# Designing a Minibinder for the Alpha Subunit of Sulfopyruvate Decarboxylase

The target was the alpha subunit of sulfopyruvate decarboxylase from Micromonosporaceae, or possibly one domain of it.

Target sequence: MRRFEWESLFPAEIDCVVTVPDSMLTPVVRRVVETTDLDYLQTVHESQAVAMAVGLALAGRRPLVCMENSGLRAAGETIARLVVLHQLPLLTLVSDRGGYGDPNWWAQYHSDHMRGLISLFALVGTVAATPTELTRALRGGLDVVATRMRSAVVVAAPELLKGLRRELG

The starting binder had 72 residues: MLTEEKLERVLKTETPEILIEFFKGAGEAAKVSYTSEEEKEEFRKKYRKVVRKLKEKTKDPSLKEFAEEALS

Folding the sequences together gives this model.
Amino acid sequence: MRRFEWESLFPAEIDCVVTVPDSMLTPVVRRVVETTDLDYLQTVHESQAVAMAVGLALAGRRPLVCMENSGLRAAGETIARLVVLHQLPLLTLVSDRGGYGDPNWWAQYHSDHMRGLISLFALVGTVAATPTELTRALRGGLDVVATRMRSAVVVAAPELLKGLRRELG
Amino acid sequence: MLTEEKLERVLKTETPEILIEFFKGAGEAAKVSYTSEEEKEEFRKKYRKVVRKLKEKTKDPSLKEFAEEALS
Repeated sequence: MRRFEWESLFPAEIDCVVTVPDSMLTPVVRRVVETTDLDYLQTVHESQAVAMAVGLALAGRRPLVCMENSGLRAAGETIARLVVLHQLPLLTLVSDRGGYGDPNWWAQYHSDHMRGLISLFALVGTVAATPTELTRALRGGLDVVATRMRSAVVVAAPELLKGLRRELG
Repeated sequence: MLTEEKLERVLKTETPEILIEFFKGAGEAAKVSYTSEEEKEEFRKKYRKVVRKLKEKTKDPSLKEFAEEALS
């Protein structure tokens, strides 16, 4: 997987990340931030991340919200009001807990809820399984936000995150 | 882009807890470099104008405290 560059993994149009710590996603996001001029804003709860990112976007920034897929549930009211009701679109990158052959029944639960919430909130969802797919999905999500006034969710497949994390050393 | 119209819409319809986080985000945008000091200063003026209105109109103690801190 050394056929990608950390500094270009996220499209240059993204100018800040707003994060809630996630053991799978956070190390990858931090490496991207370390190799770029991205601003890194950490929050302690997904509702804070969504609200802060909407404020950034309204002020002319192009944020990426980064969190676990269960964060769509944890921030549900904030998404329903700020993002959906007020039509303030966002781009979110989530890890996909329970999206592959994990024998734990509760891991499946997170993935099922994520798919339901994407539909409920009328988000434009896509899955990225390779670094190239991740960059394209994020760029496509920015276009959805900018041109369709809709929110987009990019789901980072577990294999993608495991592969990227191995490249951390 | 930050507009007064969008800010006023959010002010009319959101709870104090959401407004605090939303304005934290907009305030963080003021700290992050824009390509010019003129754009940064224009944004800061709009932000402060709306936060002053919030301070004057709110009866919520936490939101008032936030607004006072943001304007200090």

The site centered on a largely nonpolar target helix carrying Q48, A51, M52, V54, G55, L56, L58 and A59. A second helical stretch supplied T78, R81, L82 and H86, while D39, L41 and R61 lay on a neighboring strand and loop. The binder met this surface mainly with its first two helices and adjoining loops.

All structures and binding outcomes here were computed predictions, not measurements. Each mutant was built from and compared with the current lead, initially the starting binder.

## 1. Positions 18 and 28

Changing I to S at position 18 and E to D at position 28 was predicted to destabilize the complex, and the mutant was dropped. These helix 2 residues had rested against target T78 and L82, and target L41, respectively. Both edits shortened a side chain, and serine also gave up nonpolar surface. The mutant could not be placed reliably on the target, so neither edit could be singled out.

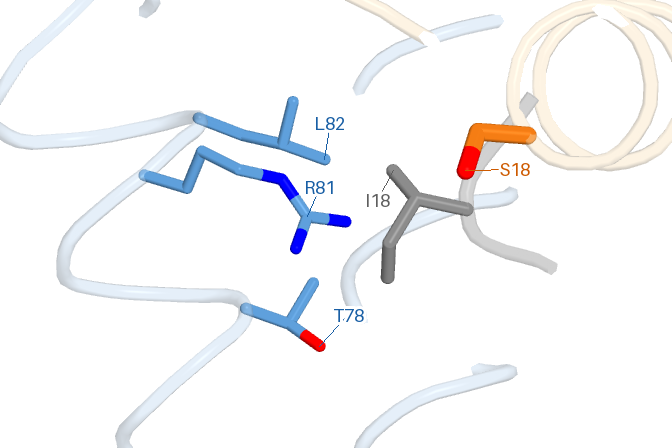
The I to S edit at position 18 near target T78, R81 and L82, with the old side chain gray, the new one orange and target residues blue. Throughout, dashed lines are the polar contacts of just the one model drawn; a bond that most other predictions lack is treated as absent in the text.

## 2. Position 32

Replacing V with Y at position 32 left the prediction essentially level, and valine stayed. In this binder loop, valine had lain against target D39 and R61, whereas tyrosine only grazed them. The larger ring evidently found no useful surface.

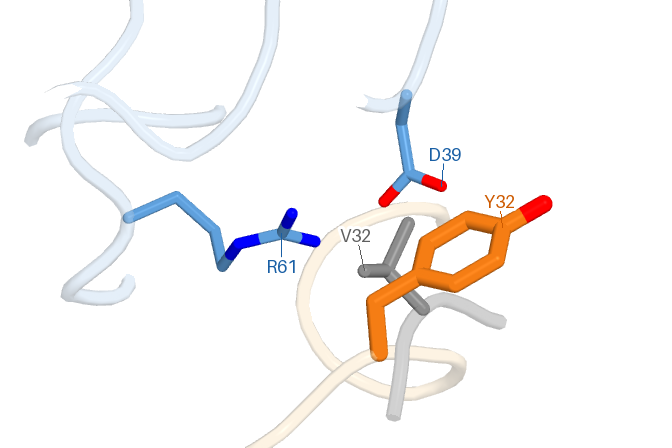
The V to Y edit at position 32 beside target D39 and R61.

## 3. Position 21

The edit E to Q at position 21 made no clear difference to predicted stability and was not kept. Both side chains leaned from helix 2 onto target Q48. Glutamine has nearly the shape of glutamate but is neutral, so the charge appeared dispensable.

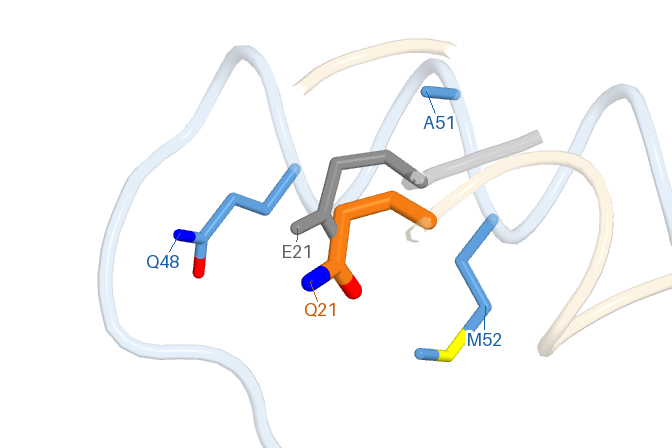
The E to Q edit at position 21 with target Q48, A51 and M52.

## 4. Positions 21 and 29

A mutant with E to D at position 21 and A to I at position 29 came out even with the current lead in the prediction and was set aside. Binder D21 added a hydrogen bond to target Q48. In helix 2, binder A29 had scarcely reached the target, while I29 pressed against target D39, L41, L56 and R61. The added contacts brought no net gain, perhaps because isoleucine partly covered charged groups that prefer water.

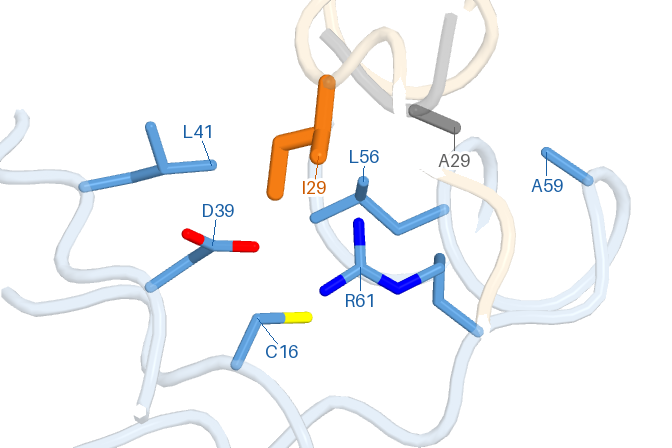
The A to I edit at position 29 among target D39, L41, L56, A59 and R61.

## 5. Position 29

Changing A to G at position 29 was predicted to stabilize the complex, and this mutant became the current lead. Glycine, like alanine, only skimmed target L56, A59 and R61. The differences lay elsewhere: binder T3 and L7 settled against target L58 as binder L2 left it. Removing the methyl group may have let the binder seat itself differently, although the local contacts did not explain the gain.

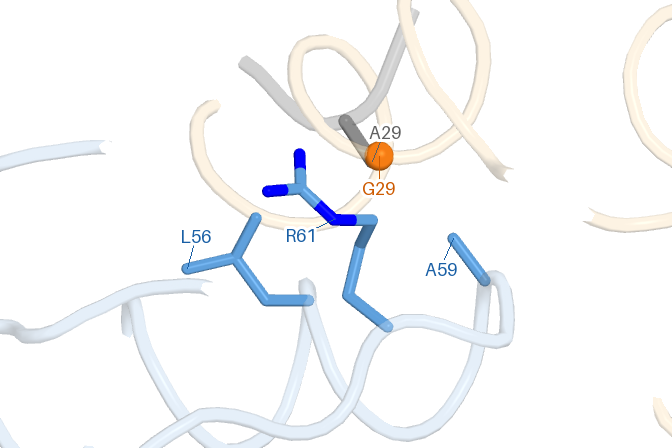
The A to G edit at position 29 facing target L56, A59 and R61.

## 6. Positions 29 and 30

Together, G to L at position 29 and A to I at position 30 came out far behind in the prediction and were discarded. The original small residues lay at the margin of contact with target A59, and the mutant had no dependable bound arrangement. Crowding was a plausible cause. Since isoleucine had been tolerated at position 29, however, the problem could have been position 30, leucine's shape or the combination.

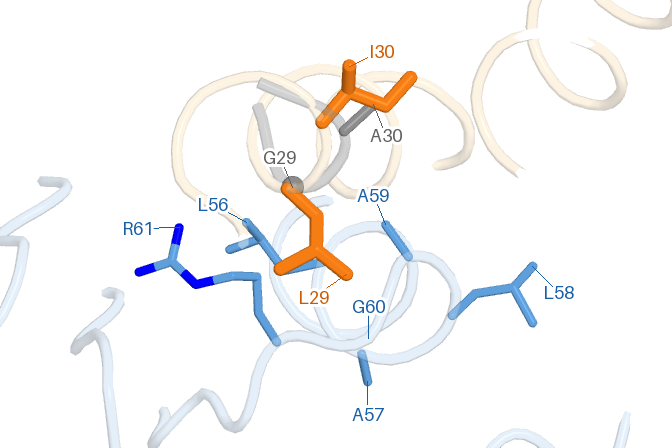
The G to L edit at position 29 and A to I edit at position 30, laid onto the earlier design's pose near target L56, A59 and R61.

## 7. Positions 21 and 43

Predicted stability held steady with E to D at position 21 and F to R at position 43, so the current lead was retained. Binder D21 again hydrogen-bonded to target Q48. In helix 3, binder F43 had covered target L58 and A59, while R43 instead hydrogen-bonded to the A59 backbone. The polar gains may have offset the lost packing, or neither may have mattered much.

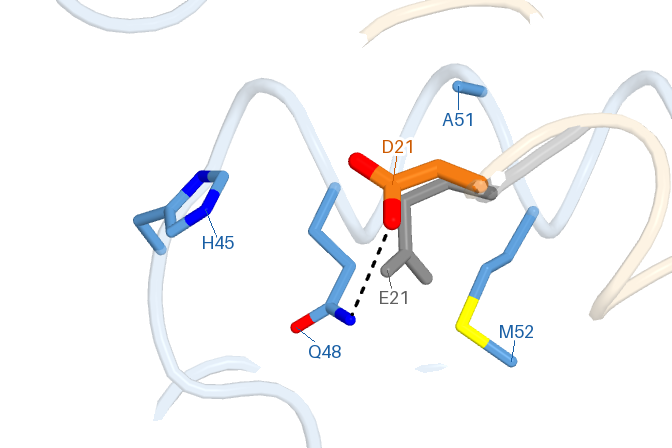
The E to D edit at position 21 near target H45, Q48, A51 and M52.

## 8. Positions 18 and 22

The pair I to F at position 18 and F to R at position 22 was predicted to destabilize the complex severely and was rejected. Binder I18 had touched target L82, and binder F22 had spread over target V54, G55 and L58. No credible pose emerged for the mutant. Burying arginine's charge on that nonpolar patch would probably be costly, though the added bulk at position 18 could also have contributed.

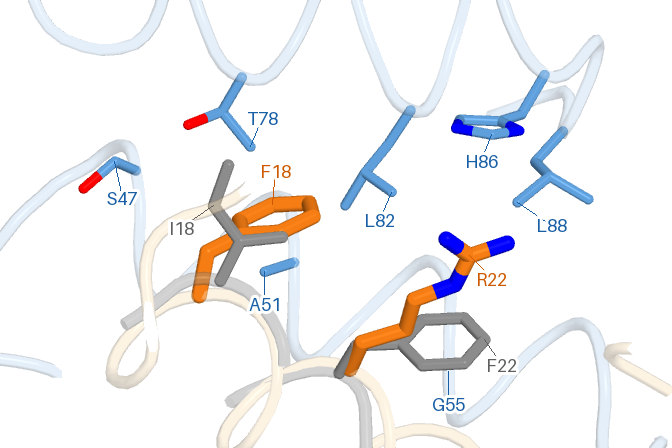
The F to R edit at position 22 and I to F edit at position 18, laid onto the earlier design's pose near target A51, G55, L82 and L88.

## 9. Position 9

With R to G at position 9, the mutant came out far ahead in the prediction and became the current lead. From helix 1, arginine had lain against target H86 and hydrogen-bonded to its backbone. Glycine hardly touched H86, but binder K6 took up a hydrogen bond to that backbone, while binder E14 lost its bond to H86. Arginine may have been an awkward fit whose role lysine could fill at less cost.

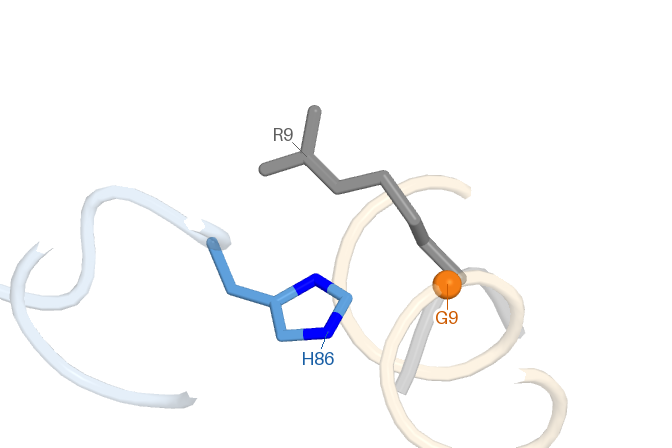
The R to G edit at position 9 beside target H86.

## 10. Position 21

Substituting E to G at position 21 had little predicted effect and was not carried forward. The contact with target Q48 disappeared, and glycine merely brushed target A51 and M52. Elsewhere, binder F22 reached target L88 and binder E14 regained its bond to target H86, while other contacts lapsed. The side chain at position 21 seemed to contribute little.

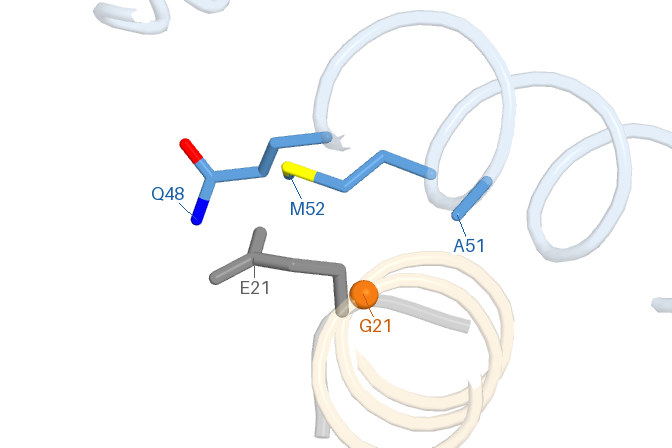
The E to G edit at position 21 with target Q48, A51 and M52.

## 11. Positions 22 and 33

Combining F to I at position 22 with S to N at position 33 was predicted to destabilize the complex greatly, and the current lead stood. Binder F22 had spanned target A51, V54, G55 and L58. Isoleucine kept A51 and V54 and reached L82, but left G55 and L58. In the loop, binder N33 rested on target R61 and lost serine's hydrogen bond to the target A59 backbone. Either loss could have been responsible.

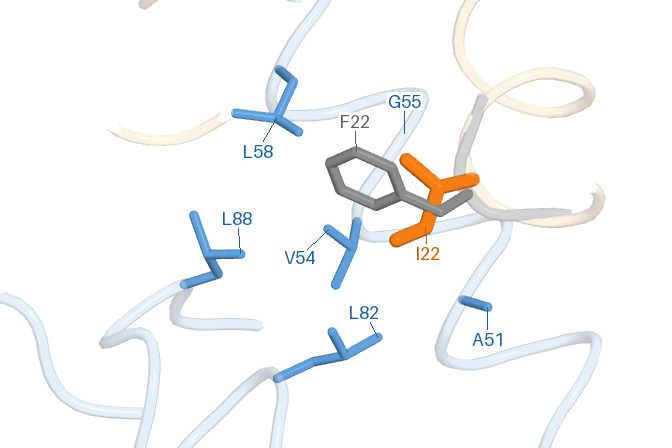
The F to I edit at position 22 among target A51, V54, G55, L58 and L82.

## 12. Position 28

The mutant carrying E to F at position 28 came out neither ahead nor behind in the prediction and was not adopted. Glutamate had only slight contact with target L56 and R61, whereas phenylalanine lay across target D39, L41 and L56. Any benefit from covering the leucines may have been canceled by shielding D39 from water.

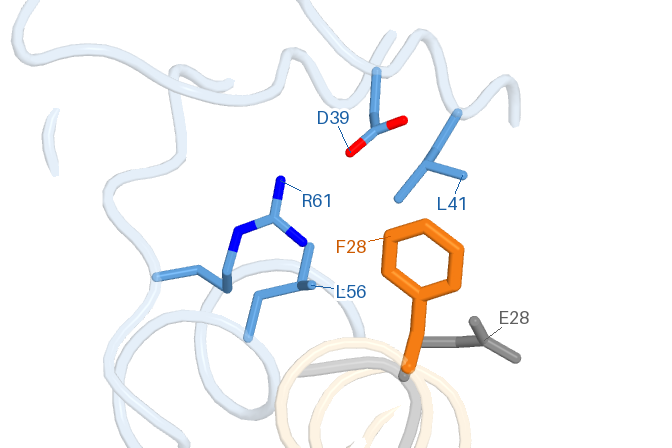
The E to F edit at position 28 near target D39, L41, L56 and R61.

## 13. Positions 15 and 21

Introducing T to P at position 15 and E to Q at position 21 was predicted to stabilize the complex, and both edits entered the current lead. Binder position 15, in a loop, made no persistent target contact before or after, and position 21 remained against target Q48. The contacts therefore offered no explanation. Proline may have stiffened the loop before helix 2. Glutamine alone had been neutral in an earlier background, but proline was never tested alone.

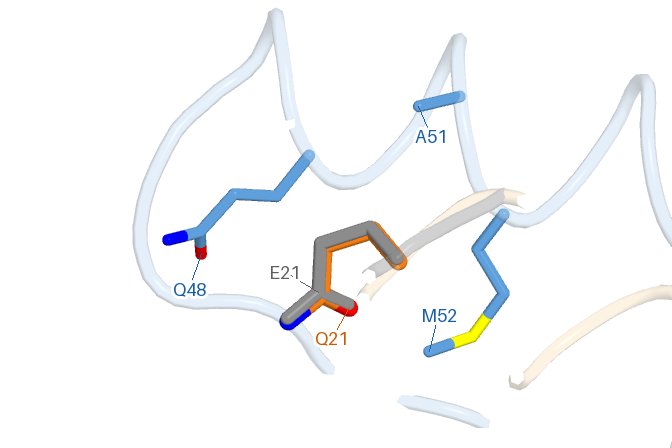
The E to Q edit at position 21 alongside target Q48, A51 and M52.

## 14. Positions 24 and 26

The edits K to R at position 24 and A to Q at position 26 came out behind in the prediction, and neither was kept. Both sat in helix 2. Binder R24 largely lost lysine's contact with target M52, while binder Q26, like alanine, met target G55. Binder T3, K6 and L7 all withdrew from target L58 as binder L2 returned to it. A longer side chain opposite glycine may have wedged the helices apart, though the two edits were not separated.

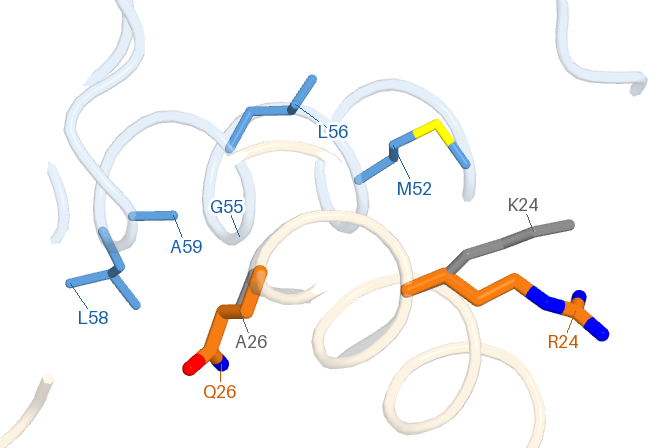
The A to Q edit at position 26 and K to R edit at position 24 near target M52, G55 and L58.

## 15. Position 13

On its own, T to D at position 13 was predicted to destabilize the complex sharply, so threonine remained. At the end of binder helix 1, threonine had both hydrogen-bonded to and nestled against target H86. Aspartate preserved the backbone hydrogen bond to target R81 but lost both H86 interactions. Threonine's hydroxyl and methyl groups apparently suited the histidine in a way a carboxylate did not.

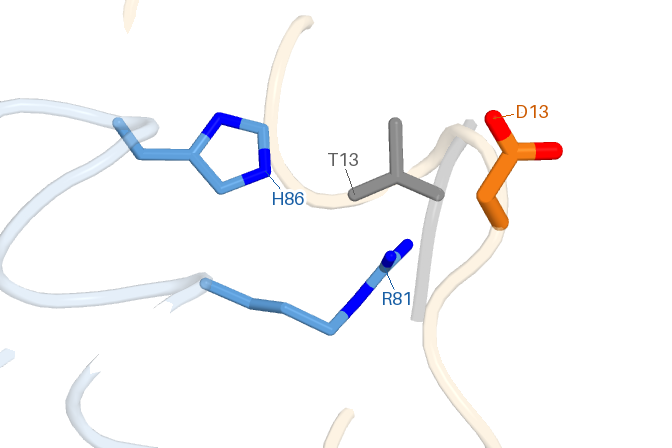
The T to D edit at position 13 with target R81 and H86.

## 16. Position 22

Changing F to L at position 22 put the mutant far behind in the prediction, and it was abandoned. Leucine held target G55 and L58 and reached L82, but surrendered A51 and V54, roughly the reverse of isoleucine. This single edit showed that nonpolar character was not enough. The broad, flat ring seemed necessary to cover the whole patch.

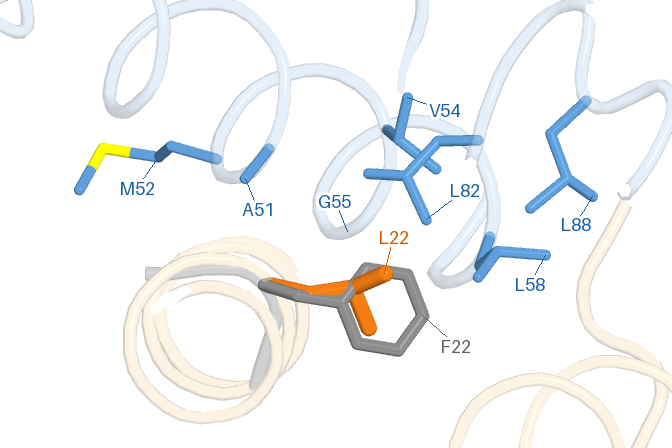
The F to L edit at position 22 among target A51, V54, G55, L58 and L82.

## 17. Positions 14 and 21

A mutant pairing E to R at position 14 with Q to L at position 21 was predicted to destabilize the complex and was passed over. Binder E14, in a loop, had formed a salt bridge with target R81 and lain against R81 and L82. Arginine instead placed positive charge beside R81, and binder T13 lost its hydrogen bonds to target R81 and H86. Binder L21 still touched target Q48. Given the tolerance of position 21, charge reversal was the likelier cause.

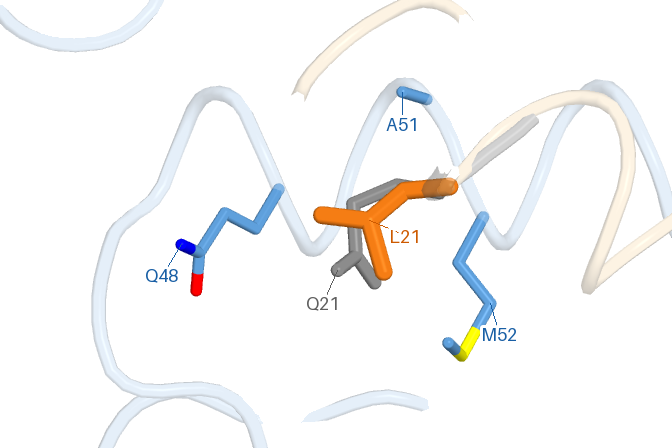
The Q to L edit at position 21 near target Q48, A51 and M52.

## 18. Positions 28 and 43

With E to Q at position 28 and F to V at position 43, the mutant came out ahead in the prediction and became the current lead. Binder Q28 settled against target L56 and hydrogen-bonded to target R61, both of which glutamate had only grazed. Binder V43 gave up phenylalanine's contacts with target L58 and A59. Meanwhile, binder L2 and A26 formed backbone-to-backbone hydrogen bonds with target L58 and G55, respectively. The smaller valine may have allowed a closer approach, but the gain could not be assigned to either edit.

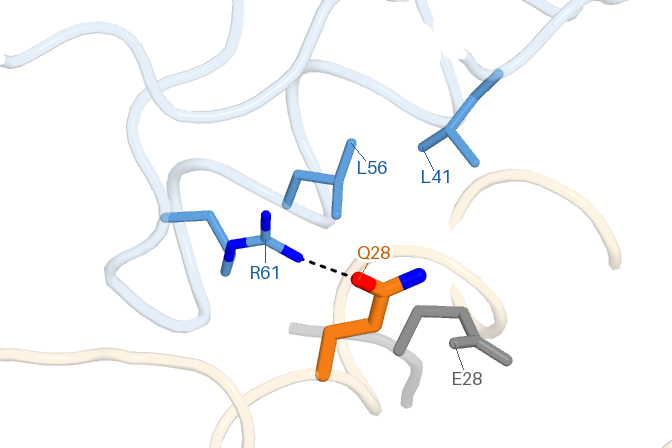
The E to Q edit at position 28 with target L41, L56 and R61.

## The resulting design

This mutant was the best overall, coming out far ahead of the starting binder in the prediction, with a confidently modeled interface. It carried R to G at position 9, T to P at position 15, E to Q at positions 21 and 28, A to G at position 29, and F to V at position 43.

Final sequence: MLTEEKLEGVLKTEPPEILIQFFKGAGQGAKVSYTSEEEKEEVRKKYRKVVRKLKEKTKDPSLKEFAEEALS

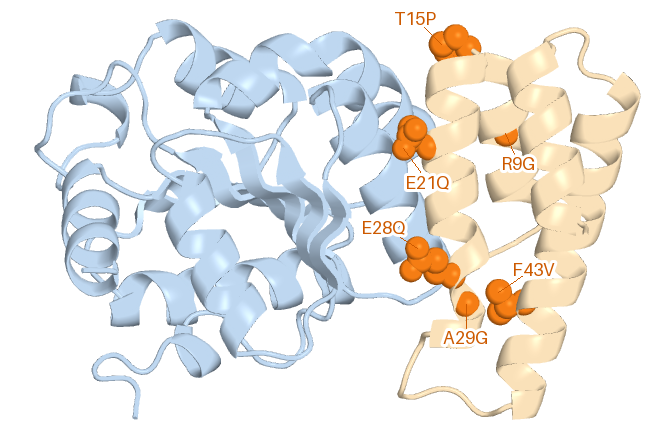
The whole final complex, with the target pale blue, the binder pale orange and side chains that differ from the start as orange spheres.

## What the predictions favored

The predictions favored phenylalanine at binder position 22, spanning target A51, V54, G55 and L58, with binder L2, K6 and L7 also covering L58. Beside target H86 and R81, they favored threonine at position 13 and, less certainly, an acidic residue at position 14. Paired edits suggested keeping I18 near the nonpolar core, K24 against target M52, and small residues at positions 26 and 30.

Glycine was preferred to the original residues at binder positions 9 and 29. Proline at 15, glutamine at 28 and valine at 43 were supported only in combination with other edits. Position 21 accepted varied side chains.

The predictions argued against aliphatic or charged replacements for binder F22, aspartate at position 13, positive charge facing target R81, and enlarging positions 29 and 30 together. Extra nonpolar bulk near target D39 and L41 added contacts without improving predicted binding.